Q: The target is thioredoxin from the Bacteroidota/Chlorobiota group, and its sequence is MEEIKSIDKNGLTLGYFSTPDCNVCKTLKPKVKELLGTRYPEVKFLYVDVSNDRELAAQLNVFAVPTLILFADGKESFRMSRFVGLDELGDKIGRIYNLYF
The starting antibody Fv, heavy chain (H:) then light chain (L:), is VH: EVQLQESGPSLVKPSQTLSLTCSVTGDSVTRRGWSWIRKFPGNKLEYMGYIIRSGSTIYHPSLKSRISITRDTSKNQHYLQLSSVTTEDTATYYCANLHRGYWGEGTLVTVSA VL: DIVLTQSPATLSVTPGDSVSLSCRASQSVSSYLHWYQQKSHESPRLLIKYASTLVSGIPSRFSGSGSGTDFTLSINSVETEDFGMYFCQQSFMIPYTFGGGTKLEIK

Predicted complex (target, then binder):
Amino acid sequence: MEEIKSIDKNGLTLGYFSTPDCNVCKTLKPKVKELLGTRYPEVKFLYVDVSNDRELAAQLNVFAVPTLILFADGKESFRMSRFVGLDELGDKIGRIYNLYF
Amino acid sequence: EVQLQESGPSLVKPSQTLSLTCSVTGDSVTRRGWSWIRKFPGNKLEYMGYIIRSGSTIYHPSLKSRISITRDTSKNQHYLQLSSVTTEDTATYYCANLHRGYWGEGTLVTVSA
Amino acid sequence: DIVLTQSPATLSVTPGDSVSLSCRASQSVSSYLHWYQQKSHESPRLLIKYASTLVSGIPSRFSGSGSGTDFTLSINSVETEDFGMYFCQQSFMIPYTFGGGTKLEIK
Repeated sequence: MEEIKSIDKNGLTLGYFSTPDCNVCKTLKPKVKELLGTRYPEVKFLYVDVSNDRELAAQLNVFAVPTLILFADGKESFRMSRFVGLDELGDKIGRIYNLYF
Repeated sequence: EVQLQESGPSLVKPSQTLSLTCSVTGDSVTRRGWSWIRKFPGNKLEYMGYIIRSGSTIYHPSLKSRISITRDTSKNQHYLQLSSVTTEDTATYYCANLHRGYWGEGTLVTVSA
Repeated sequence: DIVLTQSPATLSVTPGDSVSLSCRASQSVSSYLHWYQQKSHESPRLLIKYASTLVSGIPSRFSGSGSGTDFTLSINSVETEDFGMYFCQQSFMIPYTFGGGTKLEIK
């Protein structure tokens, strides 16, 4: 699983929107990375600290953390916010991943 | 049409490094991820590892200390290296893309003194 | 690792019979289960992807069903060209794994 610093216009990117003081985000992040590494290794991981990149968060209408957005070729495919279930996330990524690759 | 072709020595001595080449035609080696799979005597198939489109690798845990998968984008090839081989590594080796169902023809490698 | 168990190990049939091959996973693989045919001295040939999707160019007598842990490959009216080995393979999580195979042979 590749980690990147900006939304890639090619391929699949999972954007992880967080802040350093979000305890739920800190607990969820390693589980999301494990999900990608074991099931969806071609999906790129983008971590965004929204306190440091407020313009990007505003452009994407990210109003809560954690927020996870899957981008396909730079375009938003789906998002999940606040209460993110790993099984649901895996299913949603899988539907896009299986068609894309 | 995508085609995969394995090449390399058919006989390797114990303790040496097994080295195989997969030549890809009809697709770019960087456009997809590529896997190596081997079939042992007795028809057991083993997924050995995977090189993702960005070039990172994922290896089967049992092989992690001995395996290397690499690629050369200018030659449109990817490679398998397996070090410290024993007779237990005798198998038919395939390069593949499992998602698309692309398989090479396979190459038998015998490890024998 | 996710273990895939195929049964039966050998299936002896007469051309024209209809058969079902079983693959059971040690944990759920959702629909990430694929079926291959491999004849002697050939590479594996993908028949069914994602449990039930017939691959382009594969005869319609092949079909797949199941989800989770229990999967079936069906061949309606076996033809002589169908004899050989059949493997299931999961792509739910790395490392990907294969079943031990079912040998389909002439009775």
All structures and binding outcomes discussed here come from computer prediction, not from laboratory measurement. Residues are numbered sequentially along each chain. With the starting design as the reference, what happens in the mutant H:I58E/L:Y50L?

A: H:Ile58, in CDR-H2, rests against the target's Pro41, and L:Tyr50, in CDR-L2, lies against the target's Asn98. The mutant is far inferior by the score, so the reference stays as it is. The model finds no dependable placement for the new Glu58 or Leu50. Glutamate puts a charge where a greasy side chain met proline, and leucine gives up an aromatic ring; either could plausibly hurt, but the pair cannot say which does.

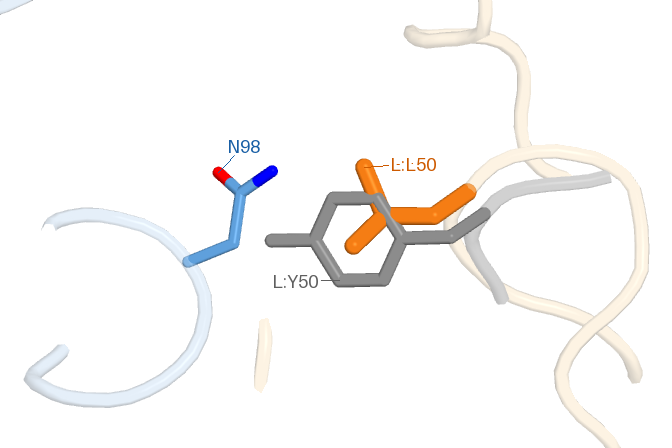
Close-up of L:Y50L near target Asn98, with the old side chain gray, the new one orange and the target blue, the mutant being laid onto the earlier design's pose. These views use one predicted model apiece and draw its polar contacts as dashes; the text follows the consensus of the predictions, so the two can differ.

Q: Next, H:Y50F/L:Y50D. What do those two tyrosines do, and how does the mutant fare?

A: H:Tyr50, in CDR-H2, hydrogen-bonds to the target's Glu42 and also lies against it. L:Tyr50 is again the residue beside Asn98. This double swap makes a much poorer predicted binder, and the reference is unchanged. Neither new side chain is placed with confidence. Phenylalanine keeps the ring of H:Tyr50 but lacks the hydroxyl, so it cannot replace the side chain's hydrogen bond to Glu42. That may contribute, though the light-chain aspartate could equally be at fault.

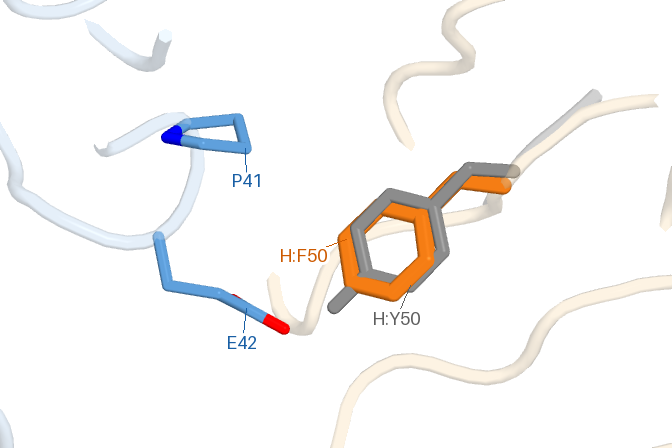
Close-up of H:Y50F, with target residues Pro41 and Glu42.

Q: Take L:Y32L alone. What is at stake there?

A: L:Tyr32, in CDR-L1, hydrogen-bonds to the target's Tyr40 and Asn98 and sits against Asn98 as well. By the score the mutant is far inferior to the reference, which is kept. No reliable pose emerges for Leu32. The likely reason is polarity: leucine's side chain cannot form hydrogen bonds, so both of those made by the tyrosine have no replacement.

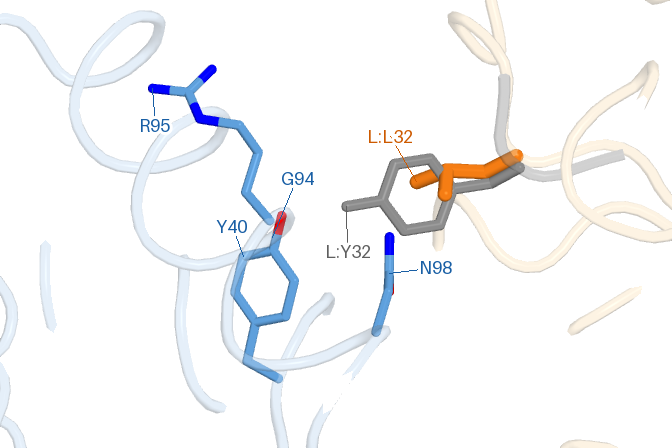
Close-up of L:Y32L laid onto the earlier design's pose, with target residues Tyr40, Gly94, Arg95 and Asn98.

Q: And H:S54I?

A: H:Ser54, in CDR-H2, hydrogen-bonds to the target's Glu2, in a loop near the start of the target chain. The swap yields a far poorer predicted binder, so the serine remains. The model cannot settle Ile54 at the interface. Isoleucine is bulkier than serine and has no polar group to offer the acidic Glu2, which probably counts against it.

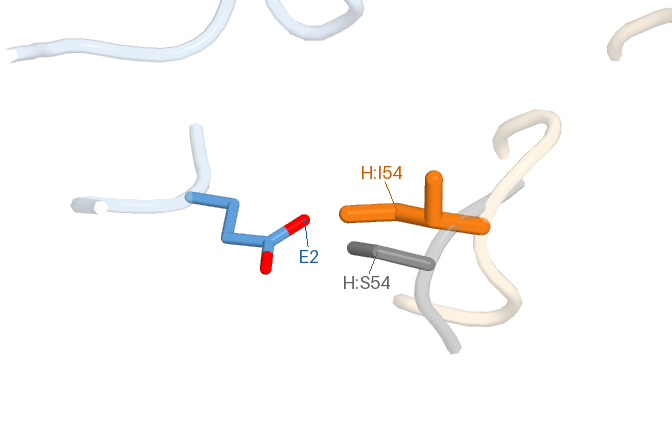
Close-up of H:S54I, with target residue Glu2.

Q: What about H:I52T, also in CDR-H2?

A: H:Ile52 lies against the target's Glu42, a greasy side chain next to an acidic one. Here the mutant is superior by the score and becomes the new reference, carrying Thr52 forward. Thr52 touches both Pro41 and Glu42, and the neighbouring H:Arg53 gains a hydrogen bond to the backbone of the target's Asn10. A smaller, more polar side chain plausibly suits the surroundings of Glu42 better.

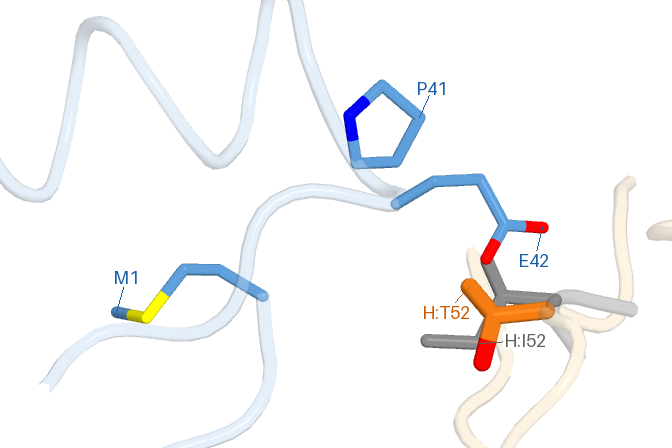
Close-up of H:I52T, with target residues Met1, Pro41 and Glu42.

Q: With Thr52 in place, consider H:R32Y in CDR-H1.

A: H:Arg32 makes only marginal contact with the target's Glu42. The mutant scores about level with the reference, which is therefore kept. Tyr32 has no lasting contact with the target. Two contacts elsewhere also disappear: the hydrogen bond from H:Arg53 to the backbone of Asn10, and the contact between L:Ile94 and the target's Thr38. Those losses do not show up in the ranking, and the contacts do not explain why. Since Arg32 contributes little to begin with, its replacement may simply matter little.

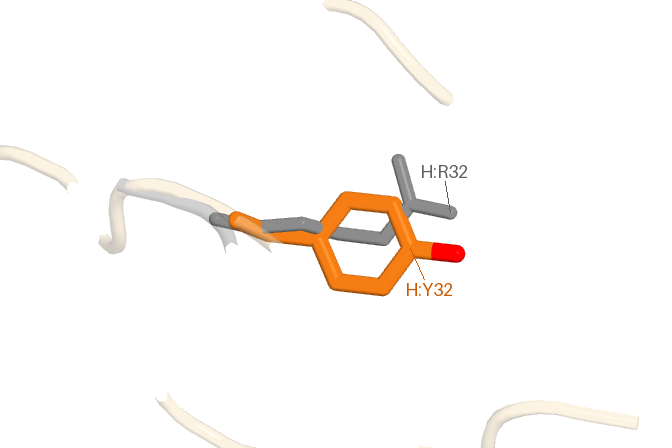
Close-up of H:R32Y, with no target residue close enough to be drawn.

Q: Position 52 again: what does H:T52V do?

A: In the reference, H:Thr52 touches the target's Pro41 and Glu42. Valine there gives a poorer predicted binder, and threonine is retained. Val52 still reaches both Pro41 and Glu42, but H:Arg53 no longer hydrogen-bonds to the backbone of Asn10. Valine is close to threonine in size but has no hydroxyl, so the comparison suggests that polarity, not just size, helps at this position.

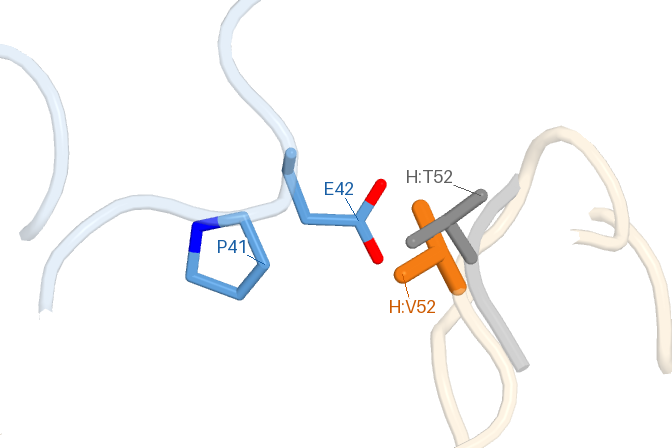
Close-up of H:T52V, with target residues Pro41 and Glu42.

Q: L:Tyr32 comes up again, this time as L:Y32K.

A: The tyrosine still hydrogen-bonds to the target's Tyr40 and Asn98 and lies against Asn98. The lysine mutant is inferior by the score, and the reference holds. Lys32 makes none of those contacts and ends up near the target's Arg39, which is also positively charged. Elsewhere, H:Ser54 gains a contact with Glu2, while H:Arg53 loses its hydrogen bond to the backbone of Asn10 and L:Ile94 loses Thr38. Repulsion between like charges, along with the missing tyrosine contacts, is a reasonable explanation.

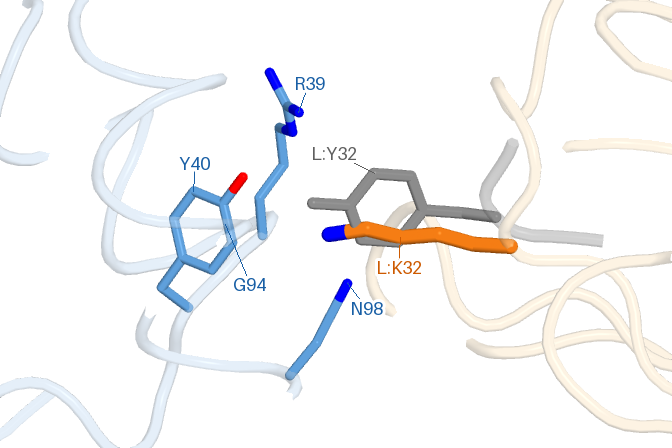
Close-up of L:Y32K, with target residues Arg39, Tyr40, Gly94 and Asn98.

Q: Now two CDR-H2 swaps together, H:Y50P/H:S54K.

A: H:Tyr50 touches the target's Pro41 and Glu42 and hydrogen-bonds to Glu42, while H:Ser54 hydrogen-bonds to Glu2. Together the swaps make a far poorer predicted binder, so neither is adopted. Pro50 and Lys54 both lack a trustworthy pose. Proline has neither the aromatic ring nor the hydroxyl of tyrosine, which may be costly, but the share owed to lysine cannot be separated out.

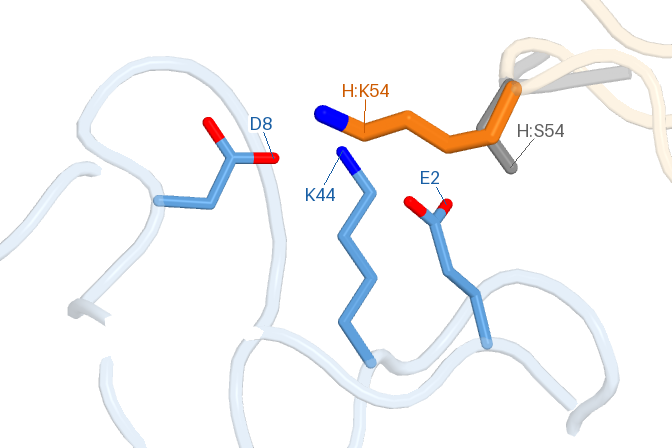
Close-up of H:S54K laid onto the earlier design's pose, with target residues Glu2, Asp8 and Lys44.

Q: Another pair, H:T52A/H:H99R, reaches into CDR-H3. What does His99 touch?

A: H:His99 hydrogen-bonds to the backbone of the target's Asn98 and Phe101 and lies against both. H:Thr52 has its usual contacts with Pro41 and Glu42. The mutant is far inferior by the score, leaving the reference in place. Ala52 keeps only a faint contact with Glu42. Arg99 lies against Tyr97 and Phe101 and hydrogen-bonds to Asn98, yet H:Arg53 loses its hydrogen bond to the backbone of Asn10 and H:Ser54 loses its own to Glu2. Alanine is smaller than threonine and has no hydroxyl, which may weaken position 52, but the two swaps cannot be told apart.

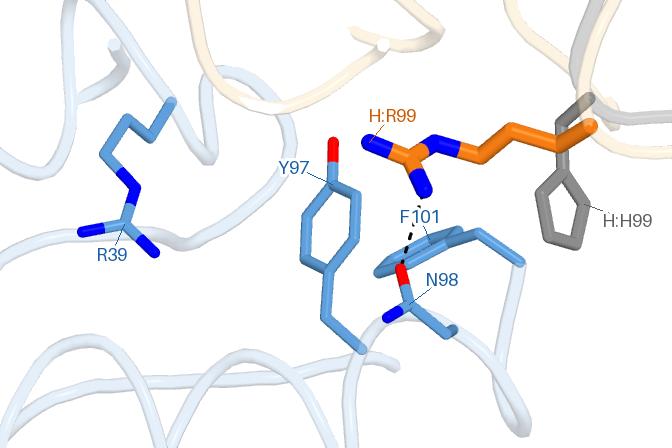
Close-up of H:H99R, with target residues Arg39, Tyr97, Asn98 and Phe101.

Q: H:Y50R places a positive charge near Glu42. Does that help?

A: It replaces the tyrosine that touches Pro41 and Glu42 and hydrogen-bonds to Glu42. The mutant is a much poorer predicted binder, and Tyr50 stays. There is no dependable pose for Arg50. An opposite charge near Glu42 is evidently not enough in the model; losing the aromatic ring may be part of the reason.

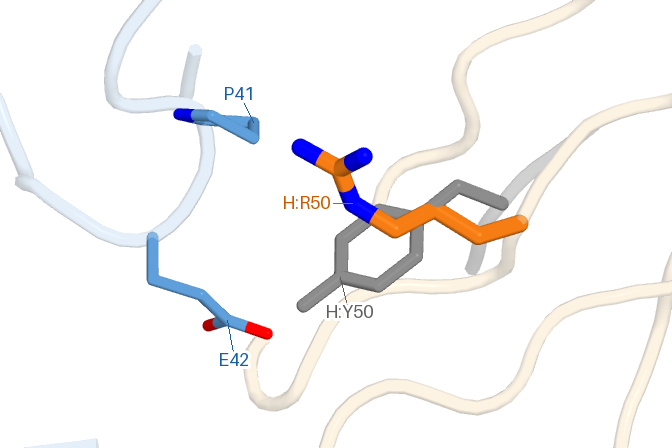
Close-up of H:Y50R laid onto the earlier design's pose, with target residues Pro41 and Glu42.

Q: L:S91G is in CDR-L3. Does Ser91 touch the target at all?

A: Not in any lasting way. Even so, the mutant is superior by the score, and Gly91 joins Thr52 in the new reference. Gly91 has no steady contact either. The changes lie elsewhere: H:Arg100 gains a hydrogen bond to the backbone of the target's Phe101, while L:Ile94 loses its contact with Thr38. Glycine's greater flexibility might let the loop settle differently, but the contacts do not establish that.

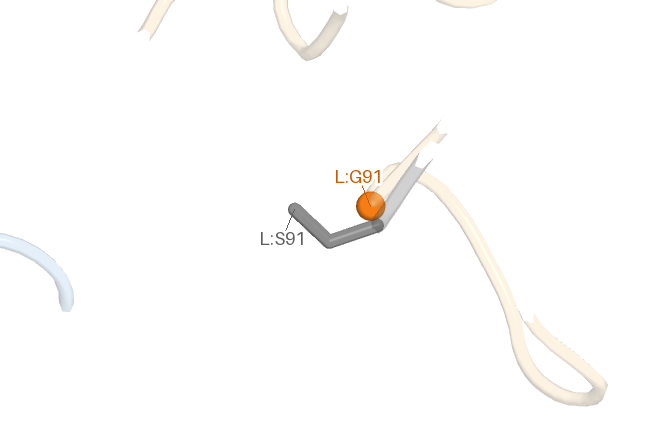
Close-up of L:S91G, with no target residue close enough to be drawn.

Q: What if His99 becomes valine, H:H99V?

A: The histidine's hydrogen bonds to the backbone of Asn98 and Phe101, and its contacts with both residues, are what the swap puts at risk. The mutant is inferior by the score, so histidine is kept. Val99 only grazes Phe101. The hydrogen bonds from H:Arg53 to the backbone of Asn10 and from H:Arg100 to the backbone of Phe101 also vanish. Valine's side chain cannot hydrogen-bond, which probably accounts for part of the decline.

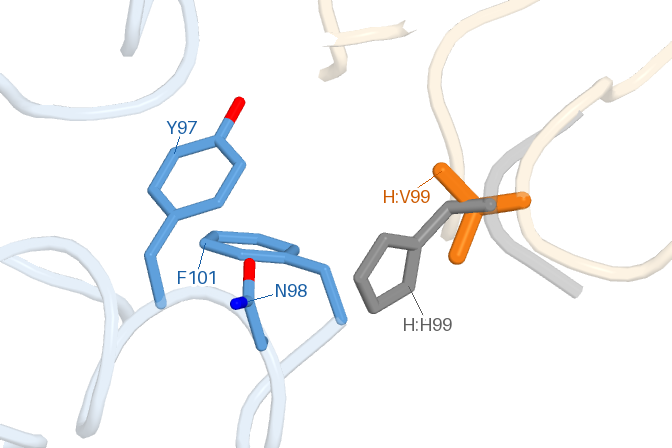
Close-up of H:H99V, with target residues Tyr97, Asn98 and Phe101.

Q: H:G33A adds only a methyl group in CDR-H1. What follows?

A: H:Gly33 has just a slight contact with the target's Glu42. The mutant is a far poorer predicted binder, and glycine remains. Ala33 has no confident placement. So little contact does not explain so large a drop; even a small side chain may be too much here, but that is a guess.

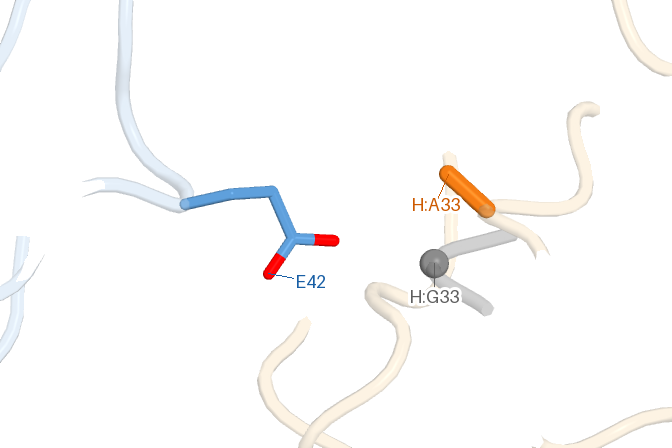
Close-up of H:G33A, with target residue Glu42.

Q: And the CDR-L3 pair L:M93R/L:I94L?

A: L:Met93 lightly touches the target's Thr38 and Arg39. L:Ile94 shares a backbone-to-backbone hydrogen bond with Thr38 and lies against Pro41. The double mutant is a better predicted binder than the reference and replaces it. Arg93 now rests against Thr38, while Leu94 keeps the backbone hydrogen bond and touches both Thr38 and Pro41. In exchange, H:Ile58 loses Pro41 and H:Arg100 loses its hydrogen bond to the backbone of Phe101. Leucine is as greasy as isoleucine, which fits the preserved contact with Pro41, but the gain belongs to the pair.

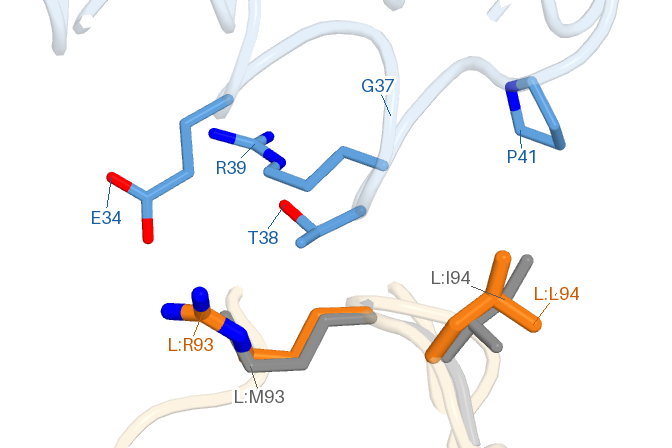
Close-up of L:M93R/L:I94L, with target residues Glu34, Gly37, Thr38, Arg39 and Pro41.

Q: Which design is best overall, and how does it compare with the start?

A: It is this latest reference, which combines H:I52T, L:S91G and L:M93R/L:I94L. It is far superior to the starting design by the score, and its predicted interface is confident. Its sequence is VH: EVQLQESGPSLVKPSQTLSLTCSVTGDSVTRRGWSWIRKFPGNKLEYMGYITRSGSTIYHPSLKSRISITRDTSKNQHYLQLSSVTTEDTATYYCANLHRGYWGEGTLVTVSA VL: DIVLTQSPATLSVTPGDSVSLSCRASQSVSSYLHWYQQKSHESPRLLIKYASTLVSGIPSRFSGSGSGTDFTLSINSVETEDFGMYFCQQGFRLPYTFGGGTKLEIK

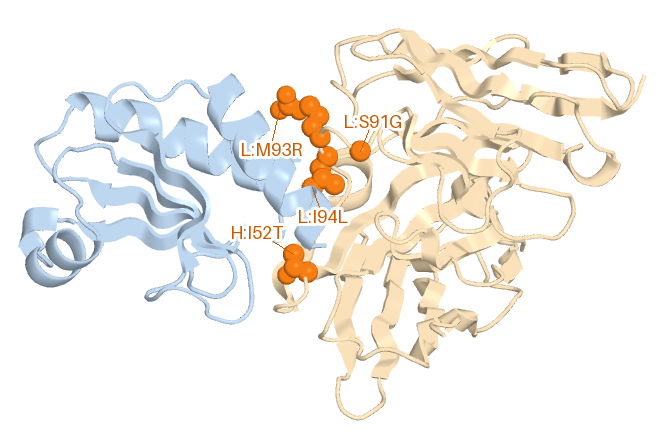
The whole final complex, with the target pale blue, the binder pale orange and the side chains that differ from the start shown as orange spheres.

Q: What, then, does this target want from a binder?

A: The predictions favor a polar and aromatic interface. At H:50, beside Pro41 and Glu42, they favor tyrosine: arginine alone fails badly, and phenylalanine and proline fail only in pairs, so their own cost is uncertain. H:52 favors small and polar, with threonine ahead of both isoleucine and valine. H:54 favors serine near Glu2; isoleucine is to be avoided, and lysine is doubtful, having been tried only alongside another swap.

At H:99, histidine serves Asn98 and Phe101 better than valine, while arginine is untested by itself. L:32 wants tyrosine for Tyr40 and Asn98, not greasy leucine, nor lysine near Arg39. L:Tyr50 also meets Asn98, but its replacements come only in losing pairs. H:Arg53, never varied, reaches Glu42 and Asn10 in the final design.

Positions with little contact can still matter. H:33 favors glycine over alanine, and L:91 favors glycine over serine, whereas H:32 accepts arginine or tyrosine about equally. Arginine at L:93 with leucine at L:94 is favored as a pair beside Thr38 and Pro41.